# Fitting an antibody to the strands and helix of an ACT domain protein

One residue from the end of its chain, the target carries a lysine whose backbone pairs with the starting antibody's light chain. The rest of the site runs across glutamate-rich strands and a short stretch of helix. The target is an ACT domain-containing protein from Euryarchaeota, possibly just one domain of it, and the binder is an antibody Fv.

Target: MKKYSIVRLKENKIEFPEDVFEALELEKCEYILIETDPDEKEAVISPLAAKGSDLVEINLILKNIPGASAKVDLFLGENLINILYEEGEMIDDDKSTNVRLVDISKSKLTVEDIKKHLKDLDVIEEFEVLKI

Starting design: VH: DVQLQESGPSLVKPSQTLSLTCSVTGDSIGRLHNSWIRKFPGNRLEYMGYVRFSGSTDYNPSLKSRISITRDTSKNQYYLDLNSVTTEDTATYYCANLFKGYWGQGTLVTVSA VL: DIVLTQSPATLSVTPGNSVSLSCRASQSVDDDLHWYQQKSHESPRLLIKAASERHSGIPSRFSGSGSGTDFTLSINSVETEDFGMYFCQQRYSYPQTFGGGTKLEIK

Predicted starting complex, target first:
Amino acid sequence: MKKYSIVRLKENKIEFPEDVFEALELEKCEYILIETDPDEKEAVISPLAAKGSDLVEINLILKNIPGASAKVDLFLGENLINILYEEGEMIDDDKSTNVRLVDISKSKLTVEDIKKHLKDLDVIEEFEVLKI
Amino acid sequence: DVQLQESGPSLVKPSQTLSLTCSVTGDSIGRLHNSWIRKFPGNRLEYMGYVRFSGSTDYNPSLKSRISITRDTSKNQYYLDLNSVTTEDTATYYCANLFKGYWGQGTLVTVSA
Amino acid sequence: DIVLTQSPATLSVTPGNSVSLSCRASQSVDDDLHWYQQKSHESPRLLIKAASERHSGIPSRFSGSGSGTDFTLSINSVETEDFGMYFCQQRYSYPQTFGGGTKLEIK
Repeated sequence: MKKYSIVRLKENKIEFPEDVFEALELEKCEYILIETDPDEKEAVISPLAAKGSDLVEINLILKNIPGASAKVDLFLGENLINILYEEGEMIDDDKSTNVRLVDISKSKLTVEDIKKHLKDLDVIEEFEVLKI
Repeated sequence: DVQLQESGPSLVKPSQTLSLTCSVTGDSIGRLHNSWIRKFPGNRLEYMGYVRFSGSTDYNPSLKSRISITRDTSKNQYYLDLNSVTTEDTATYYCANLFKGYWGQGTLVTVSA
Repeated sequence: DIVLTQSPATLSVTPGNSVSLSCRASQSVDDDLHWYQQKSHESPRLLIKAASERHSGIPSRFSGSGSGTDFTLSINSVETEDFGMYFCQQRYSYPQTFGGGTKLEIK
């Protein structure tokens, strides 16, 4: 069931109404995601990660071949690396840009381990791993 | 050969928006991290942020939501808008791909009344 | 933010001698430490990536070492073209940061 709240905008800040805070379960949250569409002048706010999360952003240039994303996601899943947000878009016939925002808190892998494994995936042309 | 070139005004008044263009030739802006970096008087470098080919961005929190980085893939260009500038924003602005080691020549922007 | 401290701030050297430049991080950045050179009126040039990997086209007299928090850029037999500013940068943690620089100048 959709609900709405009216909040007075003061400066560049809003305070979440209690019912929004509870509906999104934000008391368990350390991070939220804000996805903005400036053409429609809309934003979606969602919980991103619970307290205790260890966030890492993985930026990828993948070969534009079948199964490239799946190989990356299989590696992440096999190592208990939870994908919180992802996007992908074709650059041209040969390459795509991809992002995986992940939580590594339950994984045995360090950032260094992740980089070593990504170097071995032939579907990846370029990558960068950044702790948040 | 890959070339990055900054363009835009060299003088901006306080409270206005600083707007710059990075034109990329010899490669697609689909590379990782279409970045803006600035160098202040006194040789301090600051990483400002980047935009991906998809249009999504990561910004340095120090810029307090004053920054917007956008791109136009059909023109192979990306852009910097810095709002509400002060004299503290006087710097040489570079577009760069730090992962590949490509830098533009830099453009000095002076913020002065 | 991870603070990178470069030392010395200025290093005077006679061409032909060797030098070492230090970059110290406020916390571990693994090997995600990169070195740039900037000569007067030029844009920065990538020298060393990932602490020790010399970038394409960089002369062998440049080398990098270190991991974690302590990093060194070494220049063997400094040439006159090497004078200028040297910066380190970490790309381990958001936001990426630069060191304050070391100026290499003729003695």

All structures and binding effects here are computed, and only experiments could confirm them. Numbering runs sequentially along each chain, with no antibody scheme. Binder residues are marked heavy or light, and unmarked ones belong to the target. Each trial is compared with the reference, the best design up to that point.

## Along the target's strands

What happens with heavy G30L/Y50F and light Y94L? Heavy Gly30 grazes Ile61 and Ile91, heavy Tyr50 hydrogen-bonds to Glu57, and light Tyr94 rests on Leu130 while pairing backbones with Lys131. Predicted affinity hardly moves, so the starting design remains the reference. Heavy Leu30 settles against Glu89 and Ile91 and bonds through its backbone to Thr97, while heavy Phe50 trades the Glu57 bond for contact with Leu130. Light Leu94 loses the backbone pairing. Gains and losses may simply cancel.

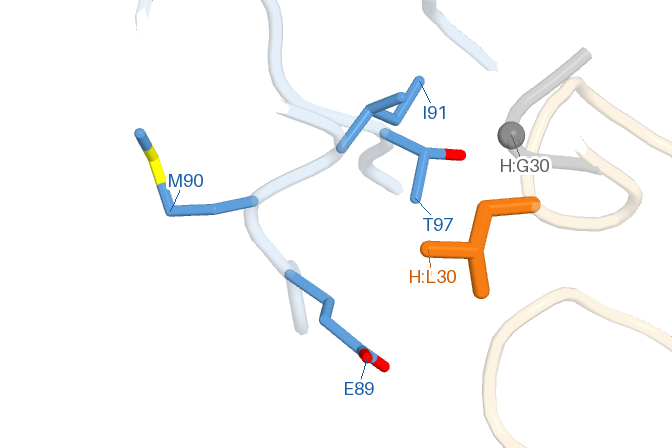
Heavy G30L near Glu89, Met90, Ile91 and Thr97, with the old side chain in gray, the new in orange and target residues in blue. Each close-up shows one of several predicted models, with close polar atoms joined by dashes; some don't hold up in repeat predictions, and the text doesn't count them.

How does light R91Y fare, replacing an arginine that only brushes Glu128, Val129 and Leu130? It is predicted to stabilize the complex greatly and becomes the reference. The tyrosine itself makes only faint contact with Val129 and Leu130, so direct contacts do not explain the gain. Heavy Phe99 now lies against Glu128, which suggests that a bulky, uncharged residue here helps arrange the neighboring loops.

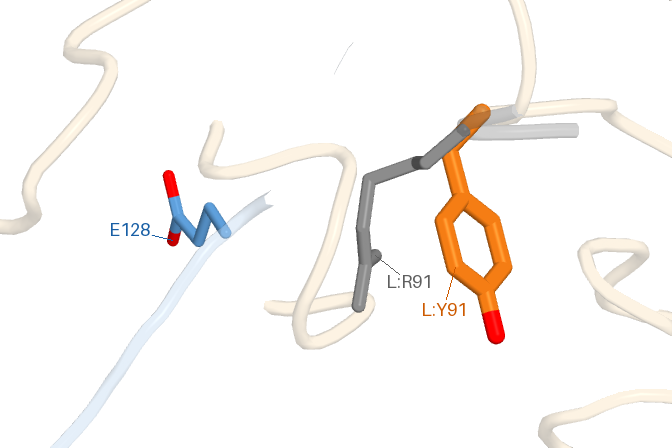
Light R91Y beside the target's Glu128.

What about heavy R31G with light Y91D/Y94L? Heavy Arg31 just reaches Glu126, light Tyr91 skims Val129 and Leu130, and light Tyr94 holds Leu130 and the Lys131 backbone. The predicted effect is strongly negative, and the set is dropped. The binder shifts, light Asp91 finds no lasting contact, and the pairing with Lys131 disappears. So do the hydrogen bonds from heavy His33 to Glu128 and heavy Ser54 to Glu87. An aspartate probably suits this acidic region poorly, though all three substitutions could contribute.

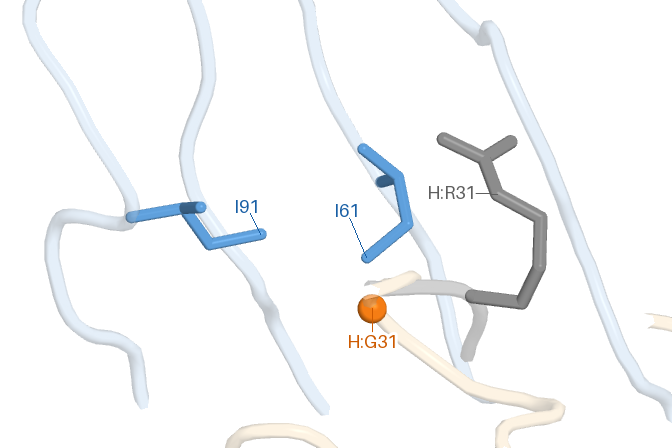
Heavy R31G near Ile61 and Ile91, with the old binder laid onto the new pose.

## The light chain beside Leu130 and Lys131

What do leucines do at the same two light positions, in Y91L/Y94L? They replace the tyrosine that grazes Val129 and Leu130 and the one that meets Leu130 and Lys131. Predicted affinity is about the same, and the reference stands. Both leucines preserve those contacts, including the backbone pairing, although light Ser93 loses its hydrogen bond to Lys131. Hydrophobic bulk seems to be enough at these positions, with no need for a ring.

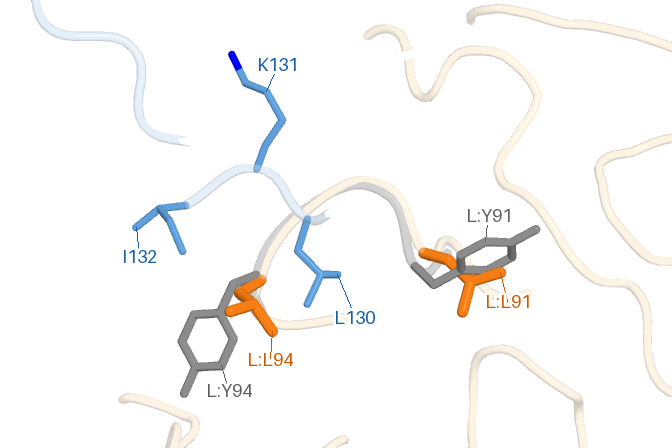
Light Y91L/Y94L alongside Leu130, Lys131 and Ile132.

How does the complex respond to light Y92W? The tyrosine lies against Val111 and Lys131 and forms a backbone hydrogen bond with the lysine. Predicted affinity is lower, so tyrosine stays. Tryptophan keeps these contacts, but light Ser93 and Tyr94 both lose their bonds to the Lys131 backbone. The larger ring may nudge the loop out of alignment.

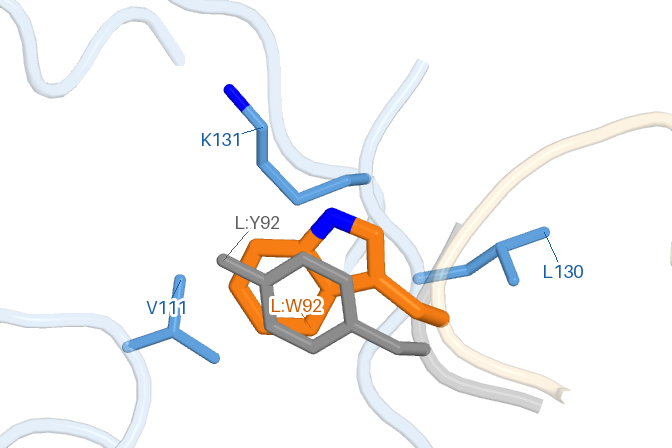
Light Y92W with Val111, Leu130 and Lys131.

## The heavy-chain loops across the sheet

What comes of heavy L32F/F99R? Heavy Leu32 sits on Asn59, Ile61 and Glu128, and heavy Phe99 covers Glu128 and Leu130. The pair is predicted to destabilize the complex severely and is discarded. No reliable binding arrangement emerges, so there are no new contacts to read. The added ring might crowd the sheet, or arginine might be a poor partner for Leu130.

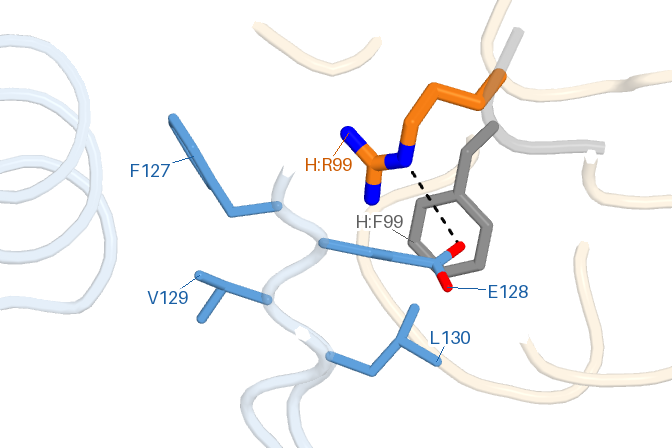
Heavy F99R near Phe127, Glu128, Val129 and Leu130.

Where does heavy F53G/S54T lead? Heavy Phe53 leans on Glu89, Ile91 and Thr97, while heavy Ser54 hydrogen-bonds to Glu87. The predicted effect is positive, and both substitutions join the reference. Glycine barely reaches Thr97, but threonine keeps the Glu87 bond and also nestles against Glu87, Gly88 and Thr97. Heavy Arg71, in the framework, gains a salt bridge to Glu89. Removing the ring may open that approach while threonine's methyl group improves the fit, but their shares cannot be separated.

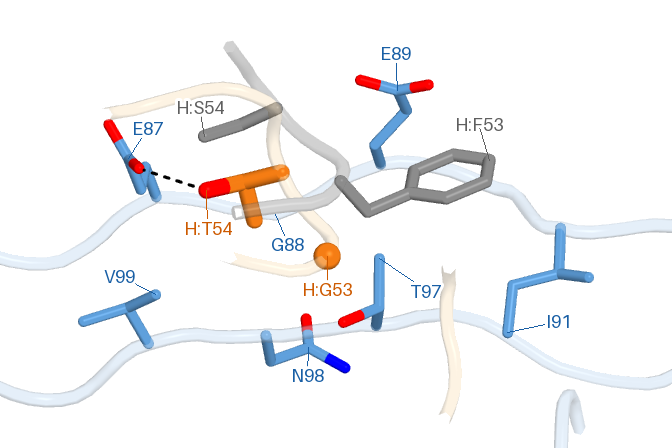
Heavy F53G/S54T against the stretches from Glu87 to Ile91 and Thr97 to Val99.

What is the effect of heavy F99K with light Y91S? The outgoing phenylalanine covers Glu128 and Leu130, and the tyrosine lightly touches Val129 and Leu130. Predicted affinity is far lower, and neither is kept. Heavy Lys99 bonds to the Phe127 backbone and lies along Glu128, but leaves Leu130. Light Ser91 remains a marginal contact, and light Tyr92 loses Val111. Taking hydrophobic bulk from both positions near Leu130 is a plausible cause.

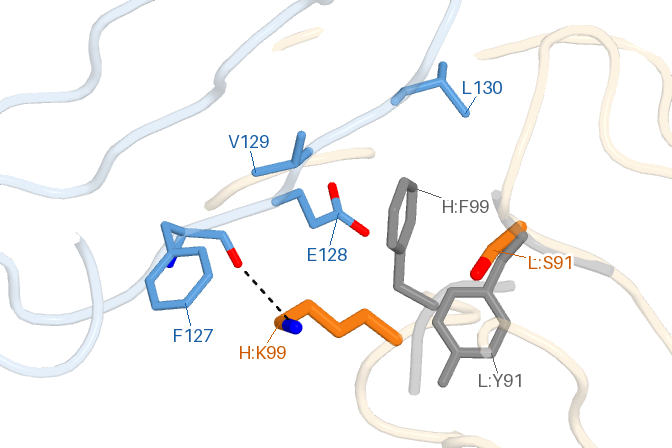
Heavy F99K and light Y91S by the strand from Phe127 to Leu130.

## The helix and the sheet together

Does the extra methylene of light D30E matter? The aspartate sits close to Glu112, with which it shares a negative charge. The predicted effect is essentially neutral, leaving the reference unchanged. Glutamate reaches the backbone of Val111 and Glu112, forming hydrogen bonds and lying against both residues. Continued repulsion from Glu112 may offset the closer fit.

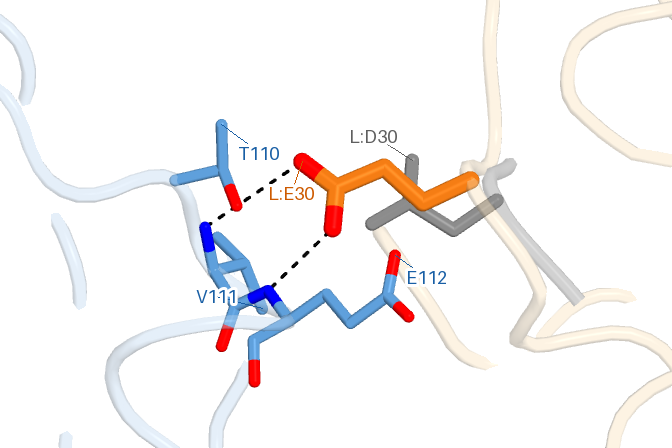
Light D30E next to Thr110, Val111 and Glu112.

How do heavy T54A and light D32F/Y92K play out? Heavy Thr54 bonds to Glu87, light Asp32 forms a salt bridge with Lys115, and light Tyr92 contacts Val111 and Lys131. The predicted effect is sharply negative, so the reference holds. The variant has no dependable pose. Alanine cannot make the side-chain hydrogen bond, phenylalanine cannot make the salt bridge, and the new lysine would bring positive charge near Lys131. Any of these could be responsible.

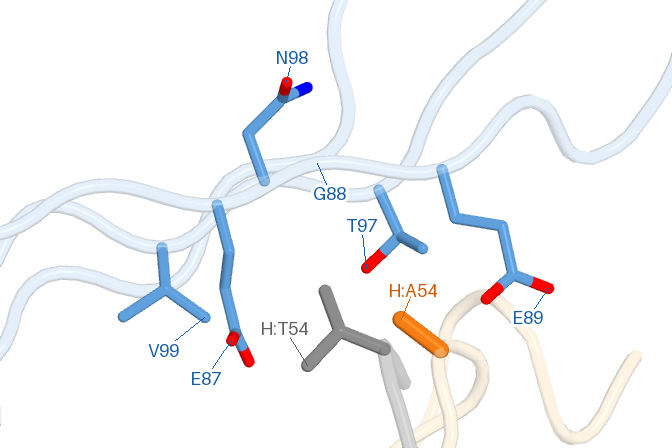
Heavy T54A near Glu87, Gly88 and Thr97, with the variant laid onto the earlier design's pose.

What follows from heavy G53L/K100R with light Y92F? Heavy Gly53 scarcely touches Thr97, heavy Lys100 forms a salt bridge with Glu126, and light Tyr92 meets Val111 and Lys131. Together they are predicted to destabilize the complex and are set aside. Yet heavy Leu53 gains contact with Ile91 and Thr97, heavy Arg100 bridges to both Glu126 and Glu128, and light Phe92 keeps the tyrosine's contacts. Heavy Arg52 loses its packing against Glu57, but otherwise the contacts offer little explanation.

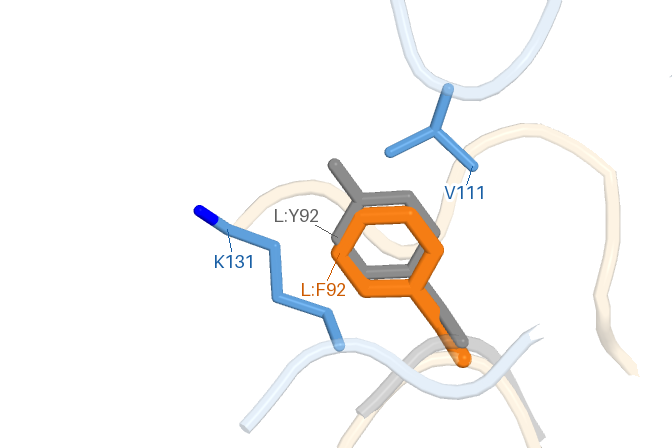
Light Y92F with the target's Val111 and Lys131.

And what of heavy Y50F with light D30E/D31H? Heavy Tyr50 hydrogen-bonds to Glu57, light Asp30 is near Glu112, and light Asp31 has no consistent contact. Predicted affinity is higher, making this the new reference. Heavy Phe50 rests on Leu130, light Glu30 again reaches the helix backbone, and light His31 touches and hydrogen-bonds to Glu112. Heavy Lys100 adds a salt bridge to Glu128. Since light D30E alone made little difference, the histidine is an attractive explanation: it replaces a negative charge with a partner for Glu112. It is never tested alone, however.

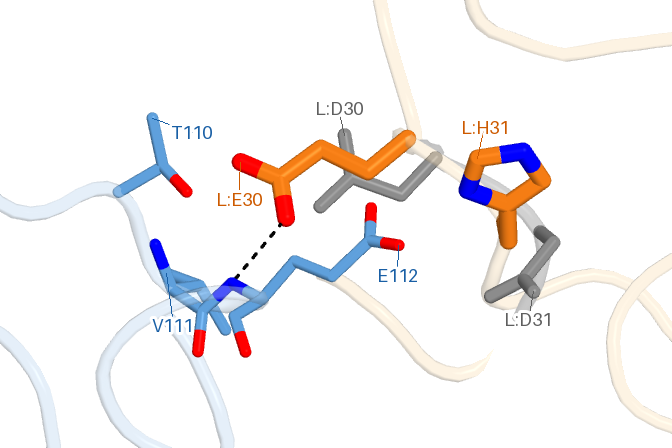
Light D30E/D31H beside Thr110, Val111 and Glu112.

## Around Glu87 and Val111

What happens when heavy T54S and light E30D restore two starting residues? The threonine bonds to Glu87 and fits against Gly88 and Thr97, while the glutamate bonds to the backbone of Val111 and Glu112. Predicted affinity is much lower, and both reversions are rejected. Serine keeps the Glu87 bond but loses the packing, and aspartate stays near Glu112 without the backbone bonds. Heavy Lys100 also loses Glu128, and light Gln96 loses Leu130. Small losses of reach at both ends may loosen the whole interface.

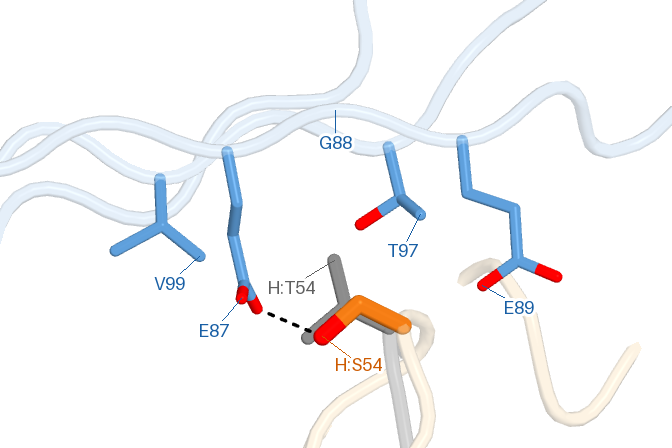
Heavy T54S among Glu87, Gly88, Glu89, Thr97 and Val99.

How does heavy T54L with light Y92I compare? Heavy Thr54 supplies a hydroxyl to Glu87, and light Tyr92 lies against Val111 and Lys131. The pair is predicted to destabilize the complex and is not adopted. Leucine spreads onto Glu89, Asn98 and Val99 as well, but its position no longer hydrogen-bonds to Glu87, and neither does heavy Ser56. Isoleucine retains the tyrosine's contacts. Broader packing probably fails to repay leaving Glu87 without those partners, although the isoleucine may contribute.

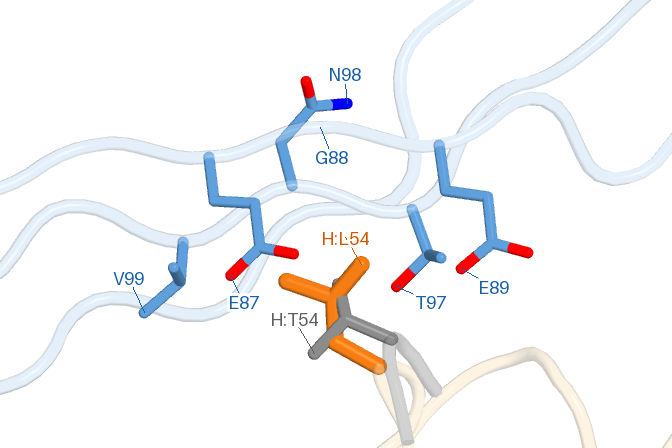
Heavy T54L against Glu87 to Glu89 and Thr97 to Val99.

## What this target wants

The best design carries heavy Y50F/F53G/S54T and light D30E/D31H/R91Y. Its modelled interface is confident, and its predicted affinity is far higher than that of the start.

Final design: VH: DVQLQESGPSLVKPSQTLSLTCSVTGDSIGRLHNSWIRKFPGNRLEYMGFVRGTGSTDYNPSLKSRISITRDTSKNQYYLDLNSVTTEDTATYYCANLFKGYWGQGTLVTVSA VL: DIVLTQSPATLSVTPGNSVSLSCRASQSVEHDLHWYQQKSHESPRLLIKAASERHSGIPSRFSGSGSGTDFTLSINSVETEDFGMYFCQQYYSYPQTFGGGTKLEIK

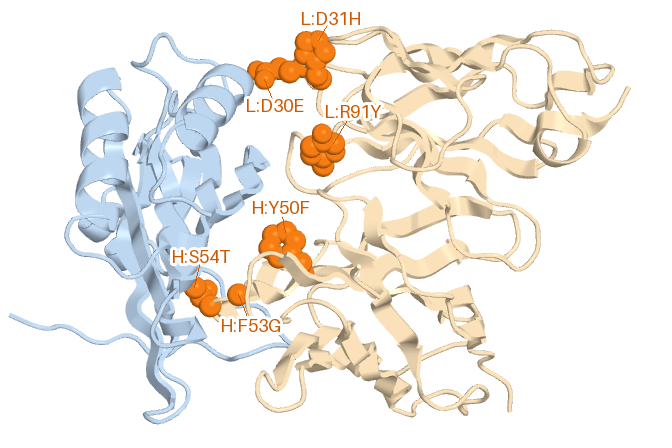
The whole final complex, with the target in pale blue, the binder in pale orange and side chains that differ from the start as orange spheres.

Around Leu130, the predictions favor hydrophobic bulk: phenylalanine at heavy 99 and tyrosine or leucine at light 91 and 94. Light R91Y is the only large gain traced to a single substitution. The light loop pairs with the Lys131 backbone, and tyrosine remains the preferred residue at light 92.

On the sheet, the favored design keeps heavy Leu32 against Asn59 and Ile61 and gives the glutamates polar partners. Heavy Arg52 meets Glu57, heavy Arg71 meets Glu89, heavy His33 meets Glu128, and heavy Lys100 bridges Glu126 and Glu128. At Glu87, the predictions favor threonine at heavy 54, which offers both a hydroxyl and compact packing, with glycine beside it. At the helix, they favor light Glu30 and His31 together, with light Asp32 paired to Lys115.

The predictions argue against tryptophan at light 92. With less certainty, because these substitutions come in groups, they also argue against small or charged residues at light 91, positive charge at heavy 99, and losing the hydroxyl or methyl group at heavy 54.